The target is a Nudix hydrolase domain-containing protein from Agaricales.

Target sequence: MVIFQPSTHKVVVIYDTRDKYWFFPRGRKDMGESLETTAIREAYEESGYQAEFLPLYIPTQAPAPPSERSRYDLPNTEPFYVTMSSWSPRRGNRRMGGEYLTSWWIGQIPENAVHTKNTGMPDEQTYTSHLCTYEQAMGLVFGSERDVLRYAWAVYVHTLETQERQRRAQARQSQTPADNTEPKAARRATT

Starting nanobody, numbered sequentially along the chain: DVQLVESGGGSVQAGGSLRLSCAASGRTSDIAQPAWFRQAPGKEREFVVAINWAPGYTSYADSVKGRFTISVDNAKDTVYLQMNSLKPEDTAVYYCAAFKIDEDTDELTIYWGLGTQVTVSS

Here is the predicted structure of the unmutated complex.
Amino acid sequence: MVIFQPSTHKVVVIYDTRDKYWFFPRGRKDMGESLETTAIREAYEESGYQAEFLPLYIPTQAPAPPSERSRYDLPNTEPFYVTMSSWSPRRGNRRMGGEYLTSWWIGQIPENAVHTKNTGMPDEQTYTSHLCTYEQAMGLVFGSERDVLRYAWAVYVHTLETQERQRRAQARQSQTPADNTEPKAARRATT
Amino acid sequence: DVQLVESGGGSVQAGGSLRLSCAASGRTSDIAQPAWFRQAPGKEREFVVAINWAPGYTSYADSVKGRFTISVDNAKDTVYLQMNSLKPEDTAVYYCAAFKIDEDTDELTIYWGLGTQVTVSS
């Protein structure tokens, strides 16, 4: 998950103080857990932040719910990016390589978000969380996660611009007189 | 606490080479990740390259991969950027950056240099 704070436009980046590298919250799903539940749980465990999904204004192939009025007006919480990594068998008794398919979500935290320490597994206790600007985070993360961040930022900016356009459209609708019984001549007299 | 001073900027024709230096002074112990950024006129500052301590390798922006090489001399607290096959689009002010984690508080502090001008003429 790539977690933004909309109030500052900063992104949450994890530092492993033991292995001395920077990364975004990610992990394996538990048996019987959805990928969405995994993303939220791993975000909390590794970052100490209780994030929620940021609804995104990006295309998706997921079908609209039967009750939807317009797909065009609805943001979604689908994954925005997918990465694949592979590894070879380790020396010794390991006989099989593997592949990971990682789905990425955009999350958000409020201005007053509470950071909770020691939320991770025993082997995750060396993690520290940092709110960074996009520029800073681009200098910290590496490999495919830098590509993930670049695309996440583009989607995040687009989502915020779309939200602002929606907000202005709603404000314009609120300025339309709600009482249609008011005479037209009376409105002209109030100019 | 940490001061960064860039040098080695200048003017060069396209296809030429330059070597930038960034000398760090002050409390330079435990610098987590040195990096280079650049800013072209009228554009936002962009990432160029960083050394990632774990697993101890470099990360380059796609636009400079294969042309630029970062290196570190820990004995001199100096970071170098070798720039080869320079193009007019590489024209920018180049900034050295250092990311430092306080071991006691786990706070991230980011130090910026003043920048050095690189101009590549066609």

All structures and outcomes here are computed rather than measured, with binding predicted from how a model scores the interface.

The first step introduces P55Q, Y57D, S59L and L108I into the nanobody. In CDR2, Pro55 has no steady contact, Tyr57 and Ser59 lie against target Phe142, and Ser59 hydrogen-bonds to target Arg146. Leu108 in CDR3 rests on target Trp22 and His130. Predicted affinity decreases sharply, and the starting design remains the baseline. No reliable pose emerges; losing the serine hydroxyl or placing a charge beside Phe142 may contribute.

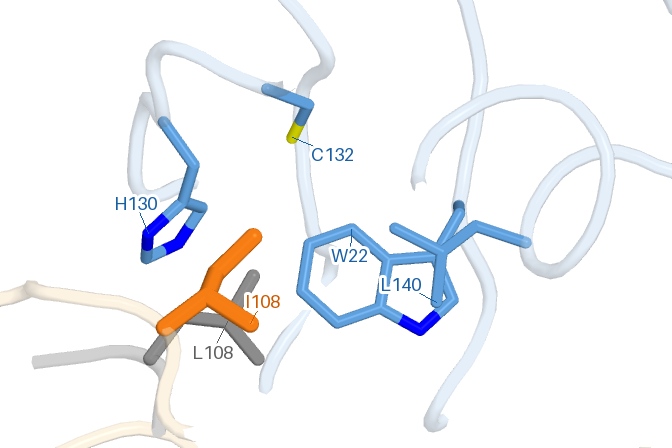
L108I near target Trp22 and His130, with the old side chain gray, the new one orange and target residues blue. Throughout, dashed lines are the polar contacts of just the one model drawn; some don't hold up in repeat predictions, and the text doesn't count them.

Next, S59R and L108G replace the serine bonded to target Arg146 and the leucine on target Trp22 and His130. Computed binding goes down steeply. The binder cannot be placed with confidence, plausibly because the new arginine repels Arg146 while glycine removes a hydrophobic contact.

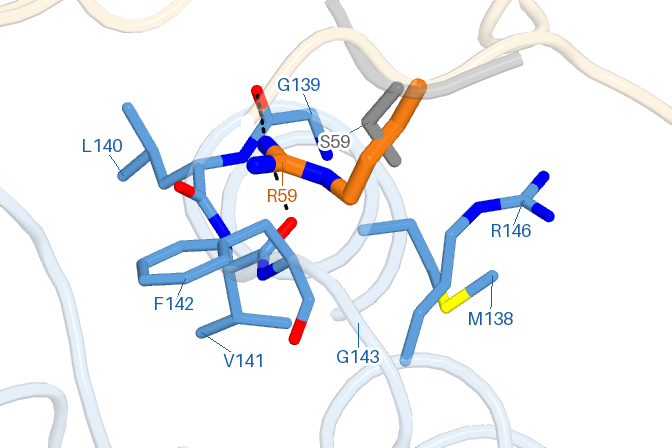
S59R beside target Phe142, Gly143 and Arg146.

Y57I and F99M remove two aromatic rings, one against target Phe142 and the other, in CDR3, against target Gln136 and Leu140. The variant is far inferior by the score. Its pose is uncertain, so a loss of broad, flat packing surfaces is only a possible cause.

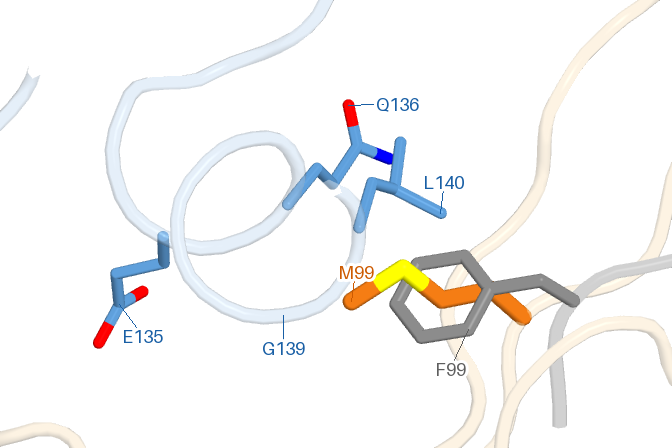
F99M with target Gln136, Gly139 and Leu140.

A54N and Y57S alter CDR2, where Ala54 touches target Lys20 and Tyr57 meets target Phe142. Predicted affinity increases, and both mutations enter the baseline. Asn54 only grazes target Asp19 and Lys20, while Ser57 keeps the Phe142 contact. The tyrosine ring thus appears dispensable, though the contacts do not explain the gain.

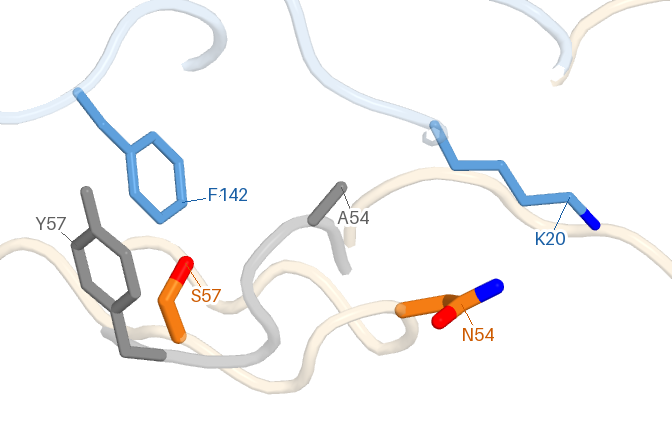
A54N and Y57S near target Lys20 and Phe142, with the old binder laid onto the new pose.

The next step pairs S59Y, at the contact with target Phe142 and Arg146, with I110L, where CDR3 meets target Gln136. This design is predicted to bind much more weakly. It has no dependable pose; tyrosine may be too large to reproduce the serine's hydrogen bond.

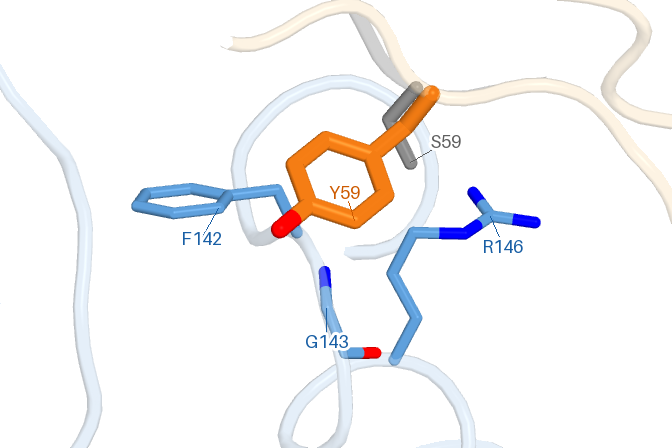
S59Y beside target Phe142, Gly143 and Arg146.

A32M, Q33I, N52S and S57R span CDR1 and CDR2. Ala32 brushes target Tyr15, Gln33 hydrogen-bonds to the target backbone at Gly139 and Leu140, and Asn52 does so at Lys20. Gln33, Asn52 and Ser57 all touch target Phe142. The set is expected to reduce affinity greatly. New contacts cannot be assigned, but an isoleucine side chain cannot form glutamine's hydrogen bonds, and Ser52 may be too short to reach Lys20.

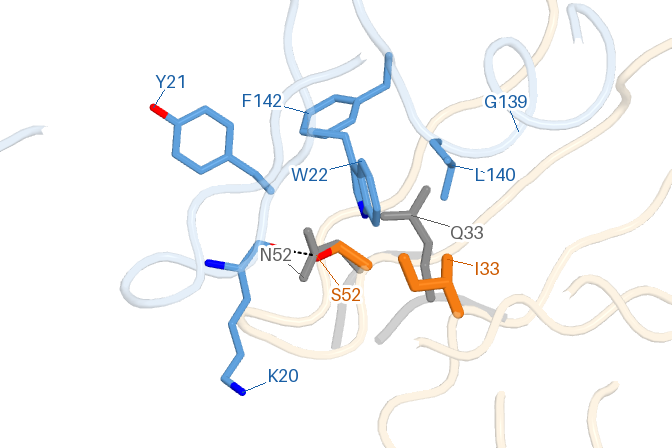
Q33I and N52S among target Lys20, Gly139, Leu140 and Phe142.

T58D changes a CDR2 residue at the edge of target Phe142, and L108F enlarges the side chain on target Trp22 and His130. Computed binding goes down markedly. Without a trustworthy pose, the possible costs of a charge near Phe142 and a bulkier residue at 108 cannot be separated.

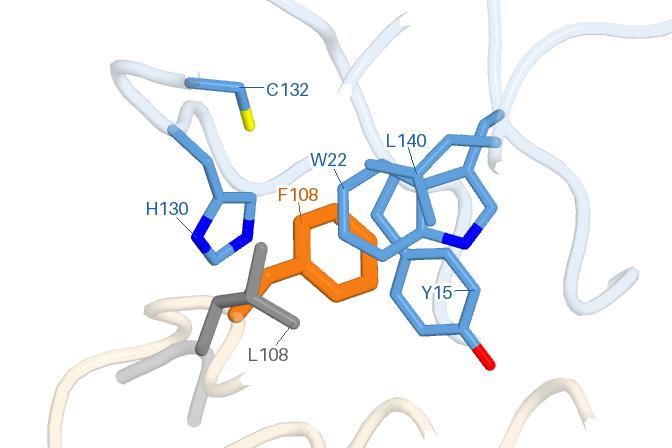
L108F near target Trp22 and His130, with the variant laid onto the earlier design's pose.

P55R alone replaces a CDR2 proline that makes no lasting contact. The variant is predicted to bind more tightly and becomes the baseline. Arg55 hydrogen-bonds to the backbone of target Asp19 and lies against target Tyr21, while binder Ser59 gains a bond to the backbone of target Gly143. Arginine's reach probably helps it engage this edge of the site, and removing proline may also let the loop settle differently.

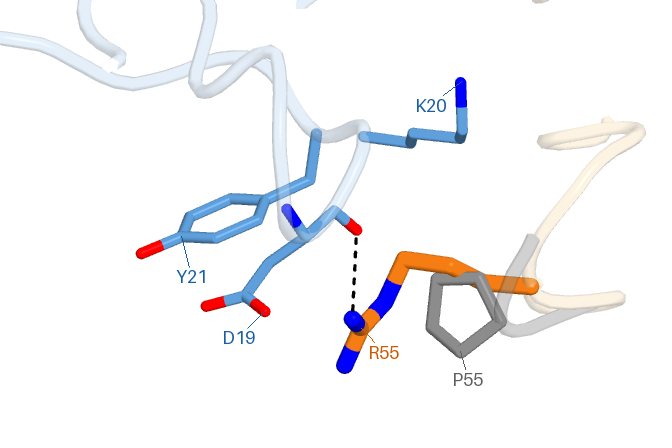
P55R with target Asp19, Lys20 and Tyr21.

I51W, N54Y, F99L and D106S follow. In CDR2, Ile51 skims target Phe142 and Asn54 rests on target Lys20. In CDR3, Phe99 covers target Gln136, Gly139 and Leu140, and Asp106 touches target Thr128. By the score, the result is far inferior. No clear pose forms; two large rings may crowd CDR2, and leucine may cover the target helix less well.

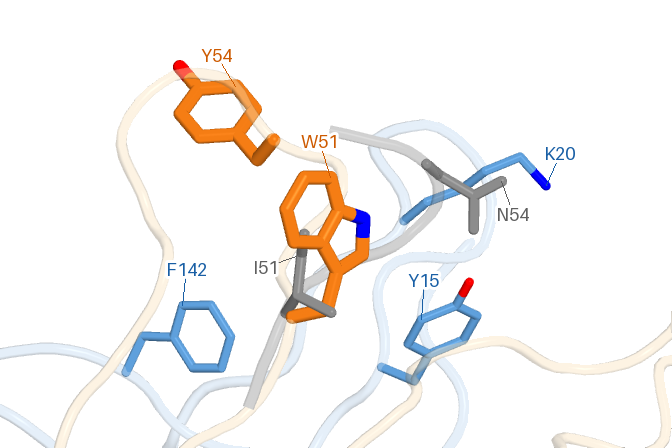
N54Y and I51W near target Tyr15, Lys20 and Phe142, with the variant laid onto the earlier design's pose.

I51D, T58I, F99I and D106L change two residues that lightly touch target Phe142, the ring over target Gly139, and the contact with target Thr128. A large decrease in predicted affinity follows. The binding geometry is unresolved, but aspartate at the usually inward-facing position 51 could unsettle CDR2, and position 99 again loses its ring.

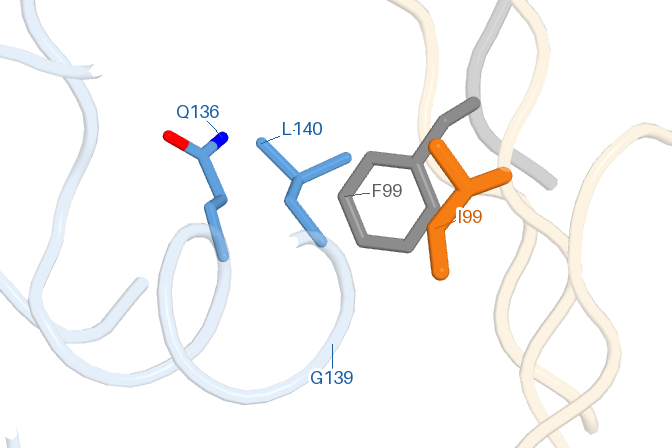
F99I against target Gln136, Gly139 and Leu140.

Another step combines A32V, I51L, E107K and I110V. Ala32 and Ile51 make marginal contact with target Tyr15 and Phe142 respectively, Glu107 in CDR3 has no steady partner, and Ile110 meets target Gln136. Computed binding goes up, and all four mutations join the baseline. Val32 now also brushes target Trp22, Leu51 and Val110 keep the same partners, and Lys107 still has none. The contacts offer little explanation; subtle packing changes or the charge reversal could be involved.

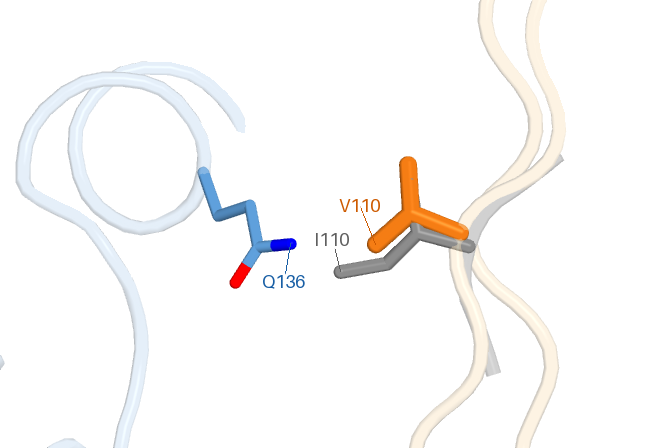
I110V beside target Gln136.

Q33L, R55K, S59T and F99M replace the ring on the target helix and three side chains that hydrogen-bond to the target backbone: Gln33 to Gly139 and Leu140, Arg55 to Asp19, and Ser59 to Gly143. The design is predicted to bind far more weakly. Its placement is unreliable, although the loss of the Gln33 amide and the Phe99 ring offers two plausible causes.

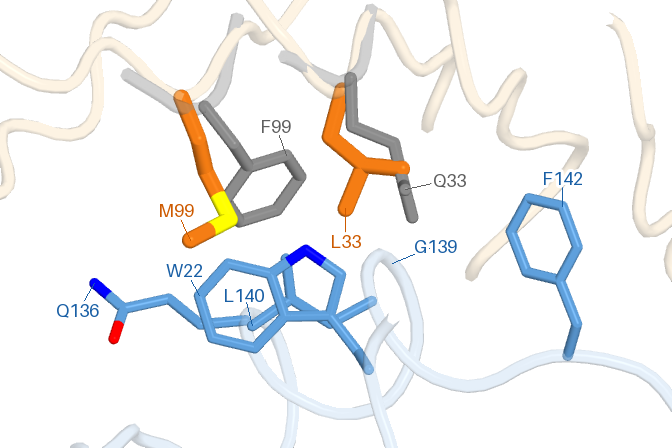
Q33L and F99M near target Gly139, Leu140 and Phe142, with the variant laid onto the earlier design's pose.

L108G, now on its own, removes the side chain resting on target Trp22 and His130. Predicted affinity decreases greatly. No credible pose remains, which suggests that the interface depends on this leucine, whether for hydrophobic packing or for a CDR3 shape that flexible glycine cannot hold.

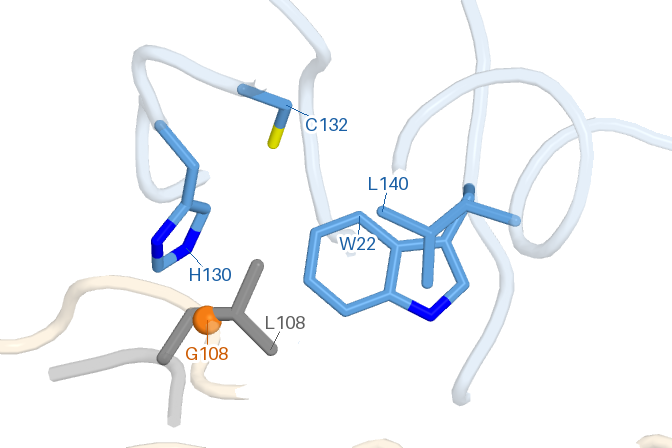
L108G near target Trp22 and His130, with the variant laid onto the earlier design's pose.

L108R puts a long, charged side chain at the same contact with target Trp22 and His130. It is expected to reduce affinity severely. The pose is again undetermined. Bulk alone seems insufficient, probably because this largely nonpolar patch cannot compensate for burying a charge.

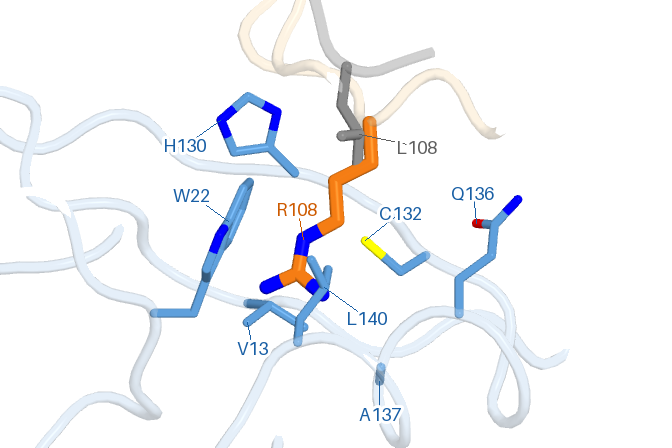
L108R among target Trp22, His130, Cys132 and Leu140, with the variant laid onto the earlier design's pose.

N54A and D106H alter the contacts with target Lys20 and Thr128 respectively. Computed binding is essentially unchanged, and the baseline is kept. Ala54 and His106 retain those partners, suggesting that neither contact needs the amide or the carboxylate.

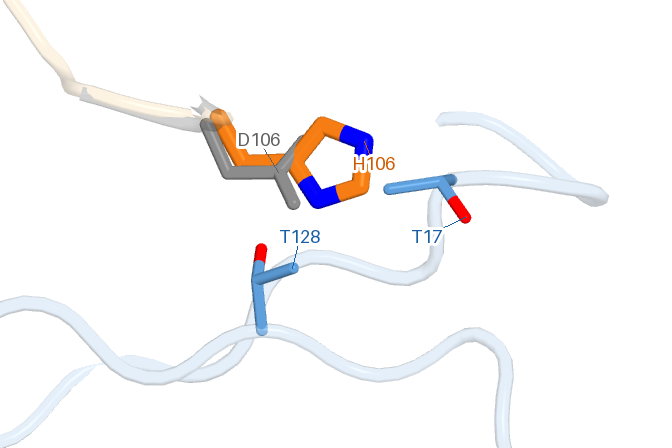
D106H with target Thr17 and Thr128.

L51I, R55G, F99Y and L108F come together. Leu51 grazes target Phe142, Arg55 bonds to target Asp19, Phe99 covers the target helix, and Leu108 meets target Trp22 and His130. This variant is far inferior by the score. Ile51 keeps its light contact, Tyr99 adds a hydrogen bond to the backbone of target Gln136, and Phe108 extends to target Cys132 and Leu140, the latter also touched by binder Gln33. However, Gly55 loses the Asp19 bond, and binder Asn54, Ser59 and Asp106 lose their links to target Lys20, Gly143 and Thr128 respectively. These scattered losses may outweigh the local gains.

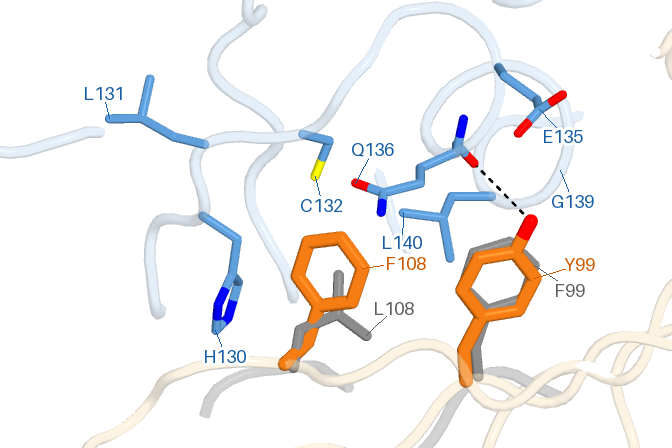
L108F and F99Y among target His130, Cys132, Gln136 and Leu140.

F99W and I101Y enlarge two CDR3 residues, the first on target Gln136, Gly139 and Leu140 and the second on target Tyr15 and Trp22. Predicted affinity stays about level, so neither mutation is retained. Trp99 keeps the same partners, Tyr101 holds Tyr15 but trades Trp22 for target Thr17 and His130, and binder Glu103 gains a salt bridge to target Lys20. Both positions appear to have room for a large aromatic side chain.

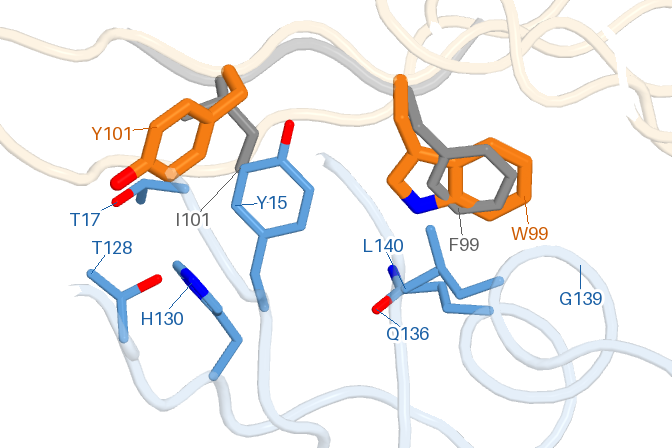
I101Y and F99W with target Tyr15, Thr17, His130, Gln136 and Leu140.

The best design overall carries A32V, I51L, A54N, P55R, Y57S, E107K and I110V. It is far superior to the starting nanobody by the score, and its interface is predicted with confidence.

Final sequence: DVQLVESGGGSVQAGGSLRLSCAASGRTSDIVQPAWFRQAPGKEREFVVALNWNRGSTSYADSVKGRFTISVDNAKDTVYLQMNSLKPEDTAVYYCAAFKIDEDTDKLTVYWGLGTQVTVSS

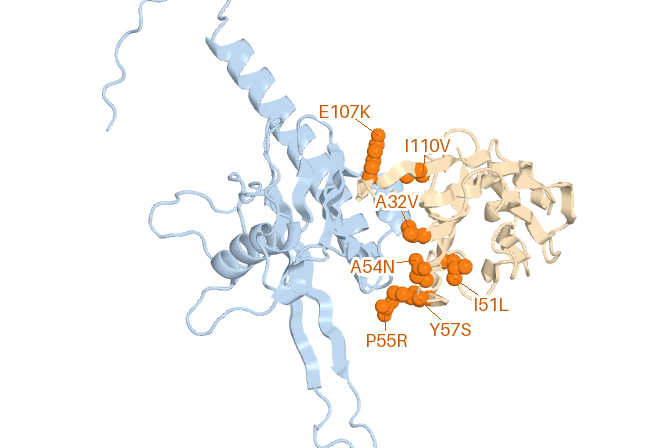
The final complex, with the target pale blue, the binder pale orange and side chains that differ from the start as orange spheres.

Against this target, the predictions favor leucine at binder position 108, on target Trp22 and His130, and an aromatic ring at 99, over target Gln136, Gly139 and Leu140. They also favor polar side chains that reach the target backbone: Arg55, the only gain traced to a single mutation, alongside Gln33, Asn52 and Ser59, which also bonds to target Arg146. Small binder residues, Ala50, Ser57 and Ser59, surround target Phe142. Framework residues Phe37, Arg45, Phe47 and Trp112 engage the target helix around Glu135 and Gly139, with Arg45 forming a salt bridge, although no step tests them. Binder positions 54, 101 and 106 appear to tolerate some variation.

The clearest changes to avoid are glycine and arginine at 108. Every design that replaces Gln33 or Ser59, removes the ring at 99, or places phenylalanine at 108 is also predicted to bind much more weakly, but those mutations always come with others, so their individual costs remain inferences.